Q: The target is a bacterial winged helix-turn-helix domain-containing protein: MTDTIGQSAGKIWQFLNDNGATSVSKISTETGLNKNDVQRALGWLAREDKISIELKNGRTESISLIE

The starting antibody Fv, numbered sequentially along each chain, is: VH: QVQLVQSGAEVKKPGASVKVSCKGSGYTLLFVLYHWVRQAPGQRLEWIGTILRISGEARYNQKFKGRVTLTVDISASTAYMELSSLRSEDTAVYYCARNYARHALDIWGQGTLVTVSS VL: DVVMTQSPLSLPVTPGEPASISCRSSQSLLFSNGISLLNWYLQKPGQSPQLLIYGASNRFSGVPDRFSGSGSGTDFTLKISRVEAEDVGVYYCMQSLKTPYTFGQGTKVEIK

Predicted starting complex, target first:
């Protein structure tokens, strides 16, 4: 579980590092991770204070790395 | 205080391989890129590749395709660069560096001289 | 690959006088957050490179304020307002937008 989630978190971190602020849908499409794996990995990154989440109407709009 | 300490100088014959280590100390992050950069005598700095600590996923400058392998040992906080099929033009100082934030290489190792001679 | 071109390649200076180094990239270095991913390093004699400026204009921690960076997109400048003896060495610009990351040729600053 943790190794798989860690690999997914690494992929997302690298994608955001390369591309900047990006939607959850685009993260899923471009990394090839399904949306459940994306959400779990985003939870890990948020717990580690690695991402900032922009909301629109209470819904996640975009994800970016904390610089 | 964060430091990157590299393994010592190496002298190699053409065709051999070299493996350079880079040990991090002071404090260690899960989401850190270790970069490898070399500088041949009289030449500019040249980026070799990068590896993300948490995933072990590496990216390479295509100039080194098939000859370089980057690895990381998370428990030892150590990154490795192995360069195979050495040629005399691979004689250089090899640096490791960390890209923690802001897409910059903010902490550098002391460098490892690799000399390839017949 | 993004080509980085520095000028001048050699810059003899008198202590106390200003110095200016130009760096040009073959492609825009503008990242999605509006910051250009251009970094400046100083390699003092016998030492590893050390970061001076990141994101074109931000001084790294501990770097004296006589160092300043400017520019955006493809044209960048590093300025030293009053050169000191400890500033001798080779200055490199580096782009960190696209892999492979690439460096300029270096500018050797030396006391005249």
């Amino acid at each position: 579980m943790t190794d798989t989630i860690g690999q997914s978190a690494g992929k997302i971190w690298q994608f955001l590092n390369d591309n900047g602020a990006t939607s959850v849908s685009k993260i899923s499409t471009e990394t090839g991770l399904n949306k459940n794996d994306v959400q779990r990995a985003l939870g890990w990154l948020a717990r580690e204070d690695k991402i900032s989440i922009e909301l629109k109407n209470g819904r996640t709009e975009s994800i970016s790395l904390i610089e | 205080q964060v430091q990157l300490v590299q393994s010592g100088a190496e002298v190699k014959k053409p065709g051999a391989s070299v493996k350079v280590s880079c040990k991090g100390s002071g404090y260690t992050l899960l989401f850190v890129l270790y970069h490898w950069v070399r500088q041949a005598p009289g030449q500019r700095l040249e980026w070799i590749g990068t590896i993300l600590r948490i995933s072990g996923e590496a990216r390479y400058n295509q100039k080194f395709k098939g000859r370089v392998t980057l690895t990381v040992d998370i428990s030892a906080s150590t990154a490795y660069m192995e360069l195979s099929s050495l040629r005399s033009e691979d004689t250089a100082v090899y640096y490791c560096a960390r890209n923690y934030a802001r897409h910059a290489l903010d902490i550098w190792g002391q460098g490892t001289l690799v000399t390839v001679s017949s | 690959d993004v080509v980085m071109t520095q000028s001048p390649l050699s810059l003899p200076v008198t202590p106390g006088e200003p110095a200016s180094i130009s760096c040009r990239s073959s492609q825009s270095l503008l990242f999605s957050n509006g910051i250009s991913l251009l970094n400046w390093y100083l390699q003092k004699p016998g030492q590893s490179p050390q970061l001076l400026i990141y994101g074109a204009s931000n001084r790294f921690s501990g770097v004296p304020d006589r160092f300043s960076g400017s520019g955006s997109g493809t044209d960048f400048t590093l300025k030293i307002s009053r050169v000191e003896a400890e500033d001798v060495g080779v200055y490199y610009c580096m782009q960190s937008l696209k892999t492979p990351y690439t460096f300029g040729q270096g500018t050797k600053v030396e006391i005249k």

A: Every structure and outcome here is a computed prediction, without experimental confirmation.

Q: What is the expected effect of heavy-chain L52Y, with the starting design as the reference?

A: Binding is likely impaired. In CDR-H2, leucine rests against target G10 and W13, whereas the tyrosine candidate has no reliable placement. The larger ring may not fit against this helix.

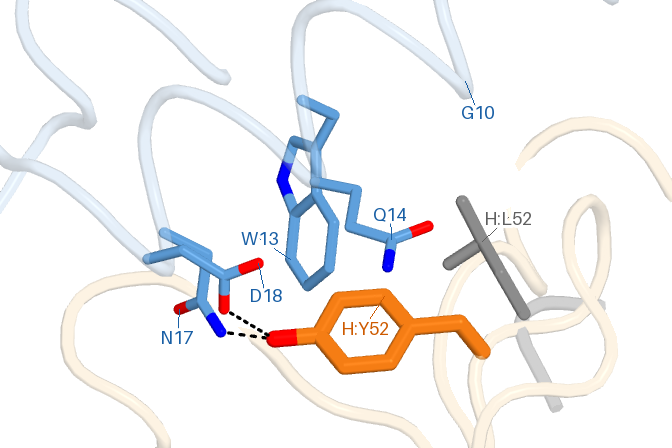
Heavy-chain L52Y, with the old side chain gray, the new one orange, and target residues, including G10 and W13, blue. Throughout, dashed lines are the polar contacts of just the one model drawn; only those that persist from model to model count as bonds in the text.

Q: Which binds more strongly, heavy-chain R102N or the reference?

A: The reference, by prediction. This CDR-H3 arginine hydrogen-bonds through its backbone to target E67. With asparagine the binding arrangement is uncertain, perhaps because the acidic neighbor favors a positive charge.

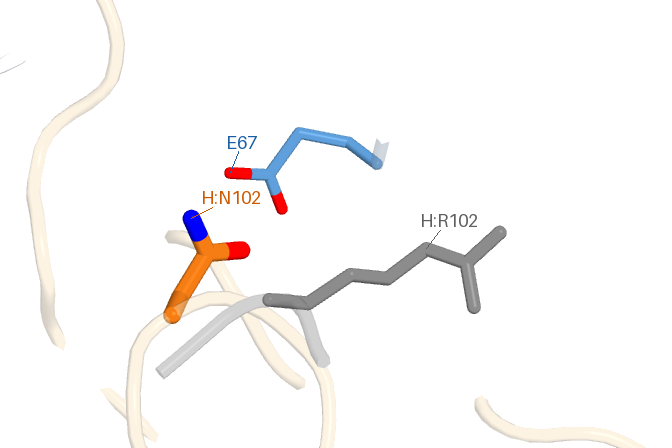
Heavy-chain R102N, overlaid on the reference pose beside target E67.

Q: Does light-chain F31N gain or lose affinity?

A: It loses predicted affinity. The CDR-L1 phenylalanine lies across target D18, N19 and G20, where a helix ends. Small, polar asparagine probably cannot cover that surface, and no dependable complex emerges.

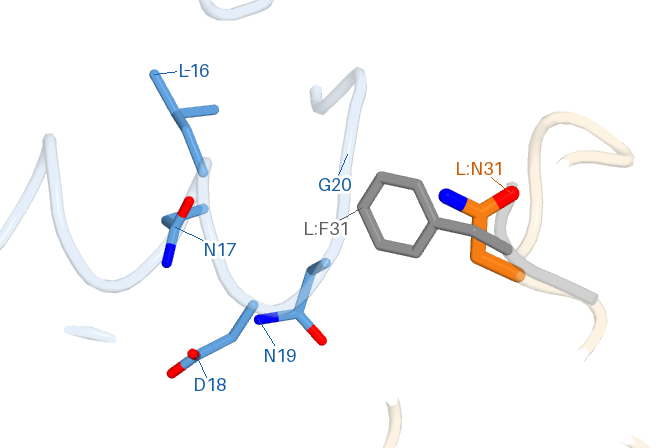
Light-chain F31N, overlaid on the reference pose near target D18, N19 and G20.

Q: Is heavy-chain L29D worse at binding than the reference?

A: No, it is predicted to be better. Leucine at this CDR-H1 position has no lasting target contact, while aspartate forms a salt bridge with target K50, plausibly explaining the gain. This candidate becomes the reference.

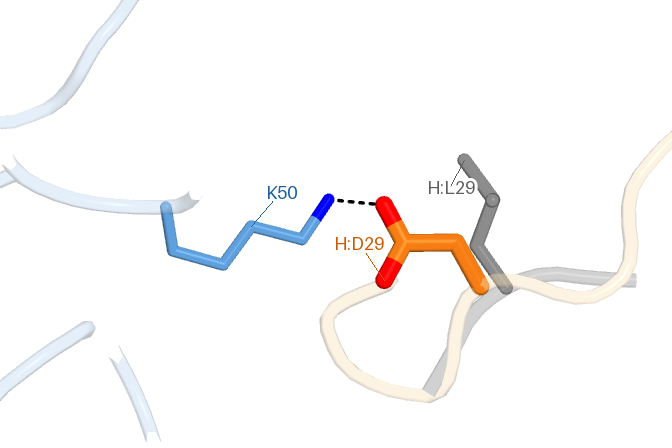
Heavy-chain L29D beside target K50.

Q: Does heavy-chain R59Q help or harm binding?

A: It harms modelled binding. The CDR-H2 arginine leans on target Q14 and forms a salt bridge with D18; neutral glutamine only grazes Q14. Heavy-chain E57 gains a salt bridge with target K11, apparently too little to compensate.

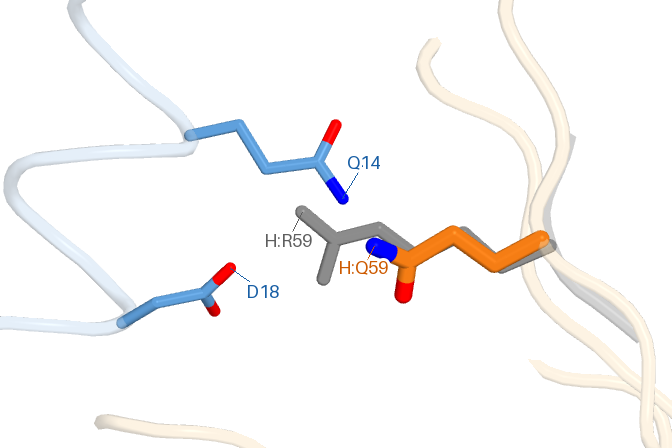
Heavy-chain R59Q with target Q14 and D18.

Q: What outcome is expected for heavy-chain R102Y?

A: Binding is likely much impaired. In this reference, arginine makes a salt bridge with target E67 and hydrogen-bonds through its backbone to target N17. Tyrosine cannot supply that charge, and the candidate cannot be placed with confidence.

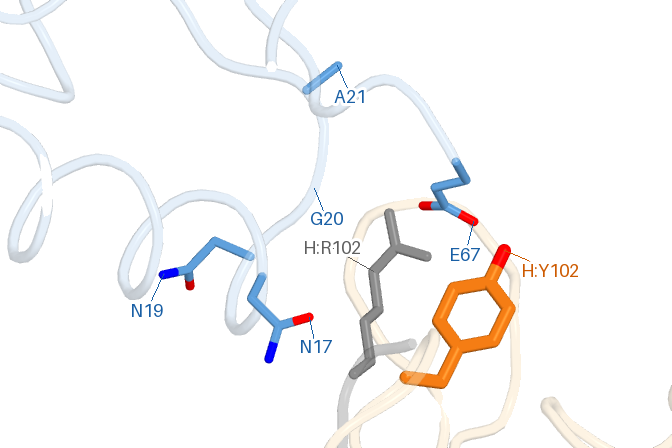
Heavy-chain R102Y, overlaid on the reference pose near target N17 and E67.

Q: How does heavy-chain F31I rank against the reference?

A: The reference is predicted to bind far more strongly. This CDR-H1 phenylalanine nestles among target A9, W13, L45, E48 and K50. The isoleucine candidate has no trustworthy pose, so contacts cannot show why it fares so poorly in this background.

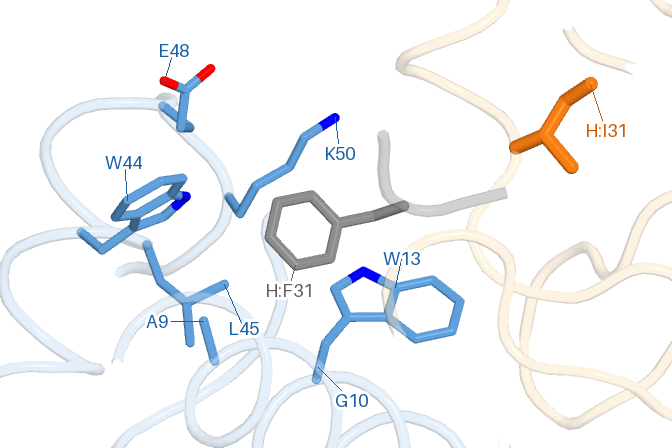
Heavy-chain F31I, overlaid on the reference pose among target A9, W13, L45, E48 and K50.

Q: Does light-chain Y101N lose or gain affinity?

A: It gains computed affinity and becomes the reference. The CDR-L3 tyrosine only brushes target D18, and asparagine makes no persistent contact. Elsewhere, light-chain S32 gains a hydrogen bond to the target N19 backbone, and heavy-chain R102 settles against target N17. Heavy-chain N99 and H103 lose hydrogen bonds to target N17 and D18, respectively. The benefit may come indirectly from this rearrangement.

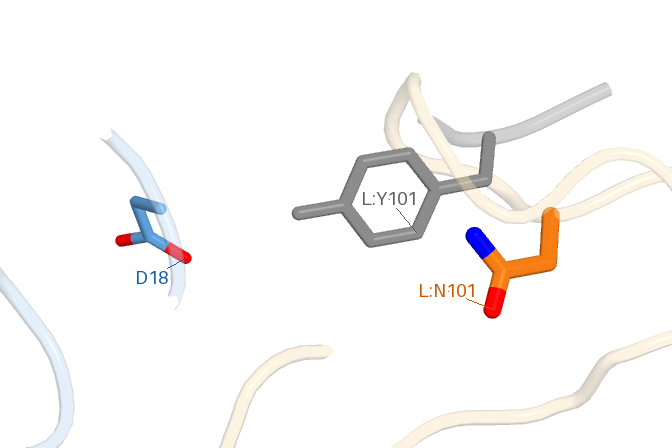
Light-chain Y101N near target D18.

Q: Is heavy-chain S55D worse than the reference?

A: No, their predicted binding is comparable, so the reference stays. The CDR-H2 serine hydrogen-bonds through its backbone to target Q7; aspartate merely skims Q7, G10 and K11. At target N17, heavy-chain H103 gains a hydrogen bond while heavy-chain R102 loses its packing.

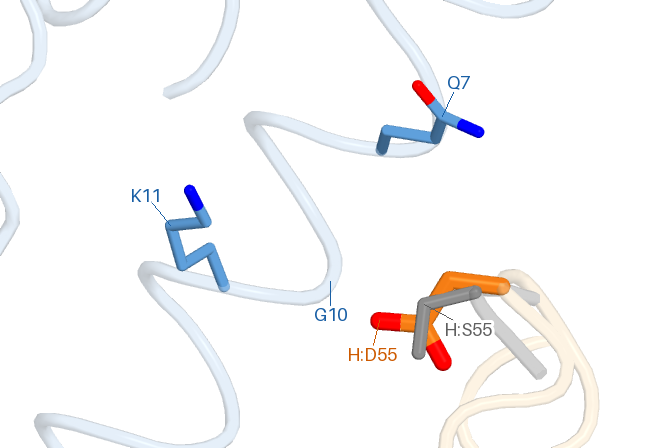
Heavy-chain S55D with target Q7, G10 and K11.

Q: Plainly, does heavy-chain E57Y help or harm?

A: It greatly harms predicted binding. The CDR-H2 glutamate lightly touches target K11, and tyrosine holds no stable contact. Lost attraction to the lysine may contribute, but so slight a contact does not explain the size of the drop.

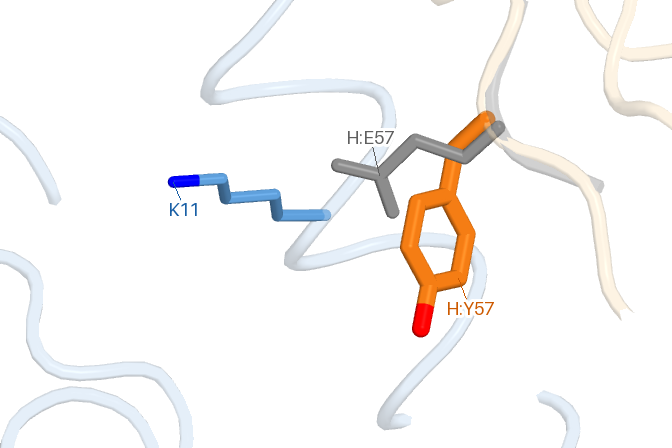
Heavy-chain E57Y near target K11.

Q: What is expected of heavy-chain R102K?

A: Binding is likely comparable, and arginine stays. Arginine rests on target N17 and forms a salt bridge with E67, while lysine only just reaches E67. Given the asparagine and tyrosine results, positive charge seems more important than the exact contacts.

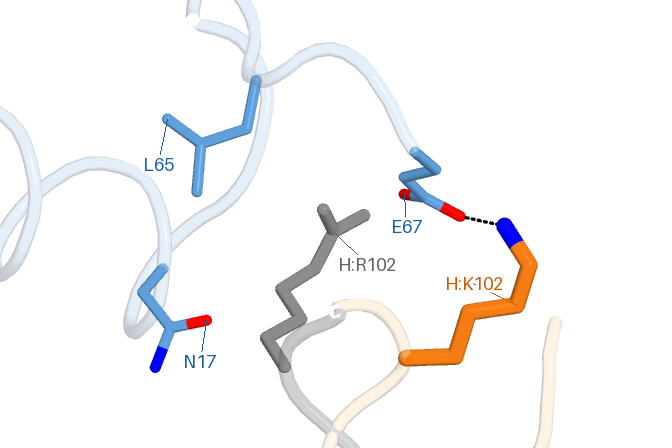
Heavy-chain R102K with target N17, L65 and E67.

Q: Which is stronger, heavy-chain Y100R or the reference?

A: The candidate is predicted to be stronger and becomes the reference. The CDR-H3 tyrosine has no consistent target contact. Arginine sits near target K50, a pairing of like charges that does not explain the gain. Neighboring changes might: heavy-chain H103 gains a hydrogen bond to target N17, and heavy-chain R102 trades packing against N17 for a hydrogen bond from its backbone to target E67.

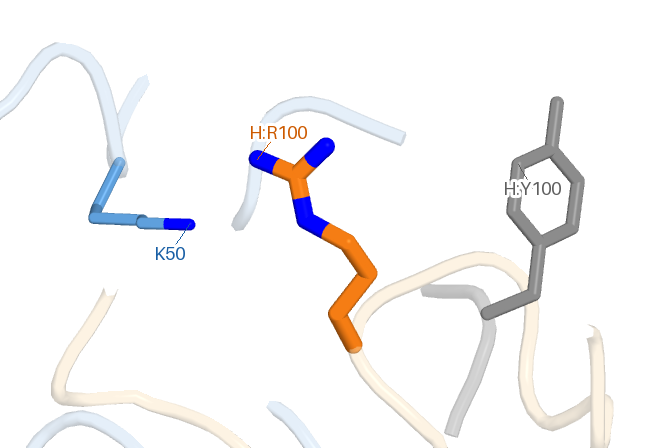
Heavy-chain Y100R near target K50, with the previous binder overlaid on the new pose.

Q: Does heavy-chain T28S gain or lose affinity?

A: Neither, in the predictions, so the reference stands. Threonine and serine both lack sustained target contact at this CDR-H1 position, so removing a methyl group probably matters little.

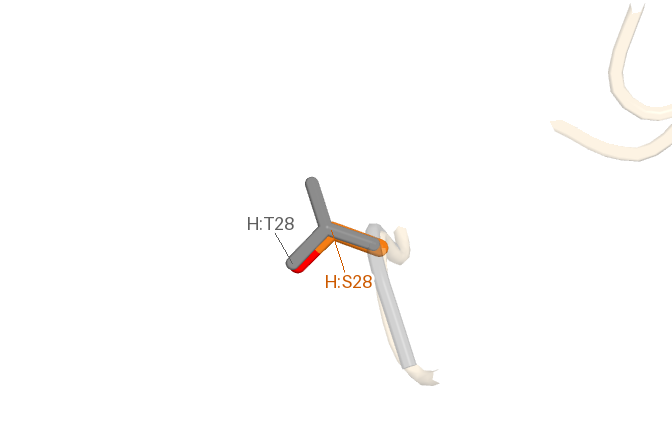
Heavy-chain T28S, with no target residue close enough to draw.

Q: Is light-chain F31K worse at binding?

A: Yes, it is predicted to be far worse. Phenylalanine covers target D18, N19 and G20, whereas lysine only grazes these and N17. Light-chain S32 loses its hydrogen bond to the target N19 backbone, although heavy-chain H103 gains packing against target N17. A flexible, charged chain seems a poor substitute for a flat ring.

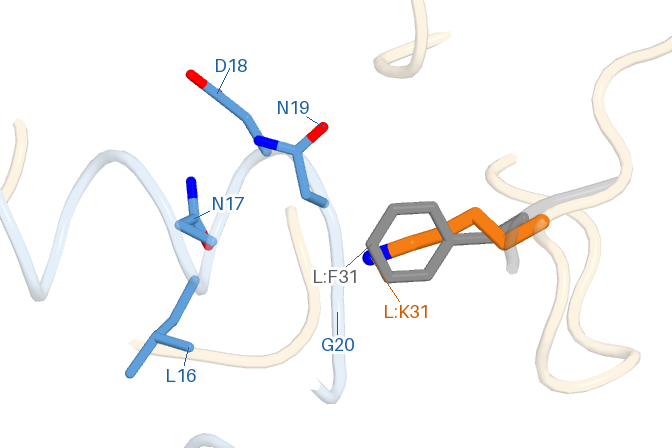
Light-chain F31K with target N17, D18, N19 and G20.

Q: On the current reference, does heavy-chain F31I help or harm?

A: Neither, really: predicted binding is similar, and phenylalanine stays. Both residues contact target A9, W13 and L45. Isoleucine packs against target E48 instead of K50 and hydrogen-bonds to both through its backbone. Heavy-chain L30 meets target W44, but heavy-chain D29 presses against the like-charged target E48, and heavy-chain R102 loses its backbone bond to target E67.

This mutation fares far worse without light-chain Y101N + heavy-chain Y100R, so its effect appears to depend on the background.

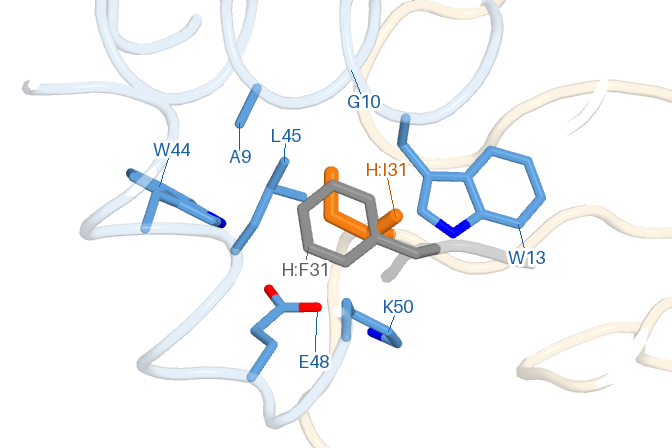
Heavy-chain F31I among target A9, W13, W44, L45, E48 and K50.

Q: What is the expected outcome of heavy-chain S55D on this reference?

A: Likely comparable, so it is not kept. Serine now only brushes target Q7, and aspartate skims Q7, G10 and K11 without forming a salt bridge.

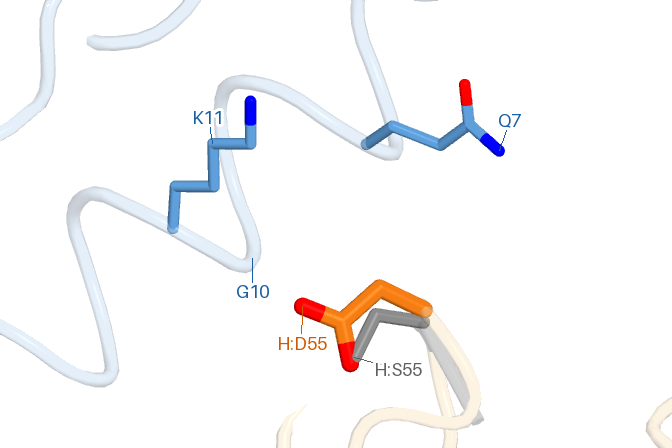
Heavy-chain S55D beside target Q7, G10 and K11.

Q: How does heavy-chain S55N rank against the reference?

A: They look equivalent in the predictions, and serine stays. Asparagine sits more snugly against target Q7, and heavy-chain E57 gains a salt bridge with target K11. Extra contacts evidently need not improve a design.

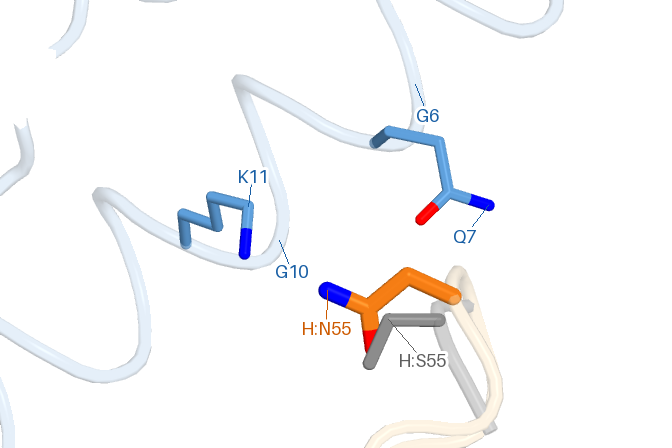
Heavy-chain S55N with target G6, Q7, G10 and K11.

Q: Does light-chain F31L lose or gain affinity?

A: It loses a great deal of predicted affinity. Leucine keeps phenylalanine's packing against target N19 and G20 but not D18. Alongside asparagine and lysine, this suggests that the site favors a broad aromatic face and that hydrophobicity alone is insufficient.

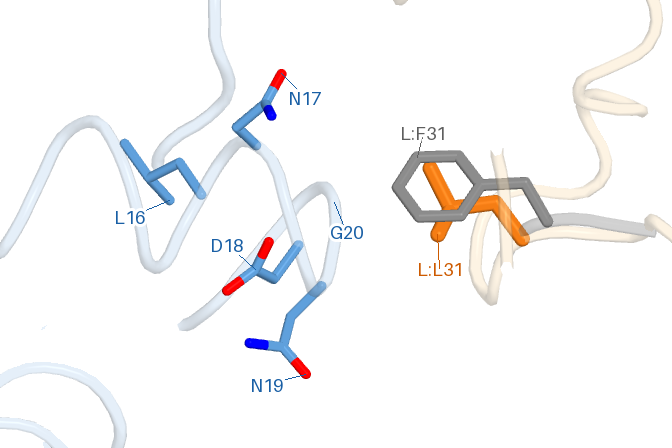
Light-chain F31L with target D18, N19 and G20.

Q: Which design ranks best overall?

A: The one carrying heavy-chain L29D + light-chain Y101N + heavy-chain Y100R. It has a confidently modelled interface and is predicted to bind far better than the start: VH: QVQLVQSGAEVKKPGASVKVSCKGSGYTDLFVLYHWVRQAPGQRLEWIGTILRISGEARYNQKFKGRVTLTVDISASTAYMELSSLRSEDTAVYYCARNRARHALDIWGQGTLVTVSS VL: DVVMTQSPLSLPVTPGEPASISCRSSQSLLFSNGISLLNWYLQKPGQSPQLLIYGASNRFSGVPDRFSGSGSGTDFTLKISRVEAEDVGVYYCMQSLKTPNTFGQGTKVEIK

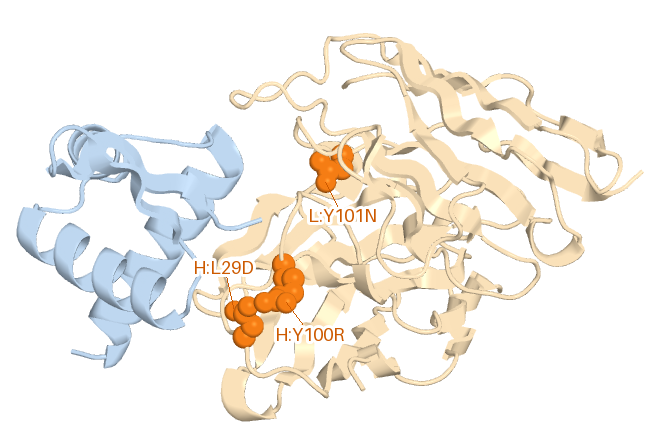
The final complex, with the target pale blue, the binder pale orange, and side chains differing from the start as orange spheres.

Q: What does this target want from a binder?

A: The predictions favor hydrophobic packing around target W13, supplied by heavy-chain F31, L33 and L52, and the ring of light-chain F31 across target D18, N19 and G20. Around these, they favor complementary charges: heavy-chain D29 for target K50, heavy-chain R59 for target D18, arginine or lysine at heavy-chain 102 for target E67, and probably heavy-chain E57 for target K11. Light-chain N101 and heavy-chain R100 seem to help indirectly, accompanying hydrogen bonds from light-chain S32 to target N19 and from heavy-chain H103 to target N17.

Heavy-chain positions 28 and 55 tolerate the small polar replacements tried. The predictions disfavor tyrosine at heavy-chain 52, replacing the light-chain F31 ring, and removing the charge at heavy-chain 57, 59 or 102. At heavy-chain 31, they make phenylalanine the safer choice, since isoleucine is tolerated in only one of two backgrounds.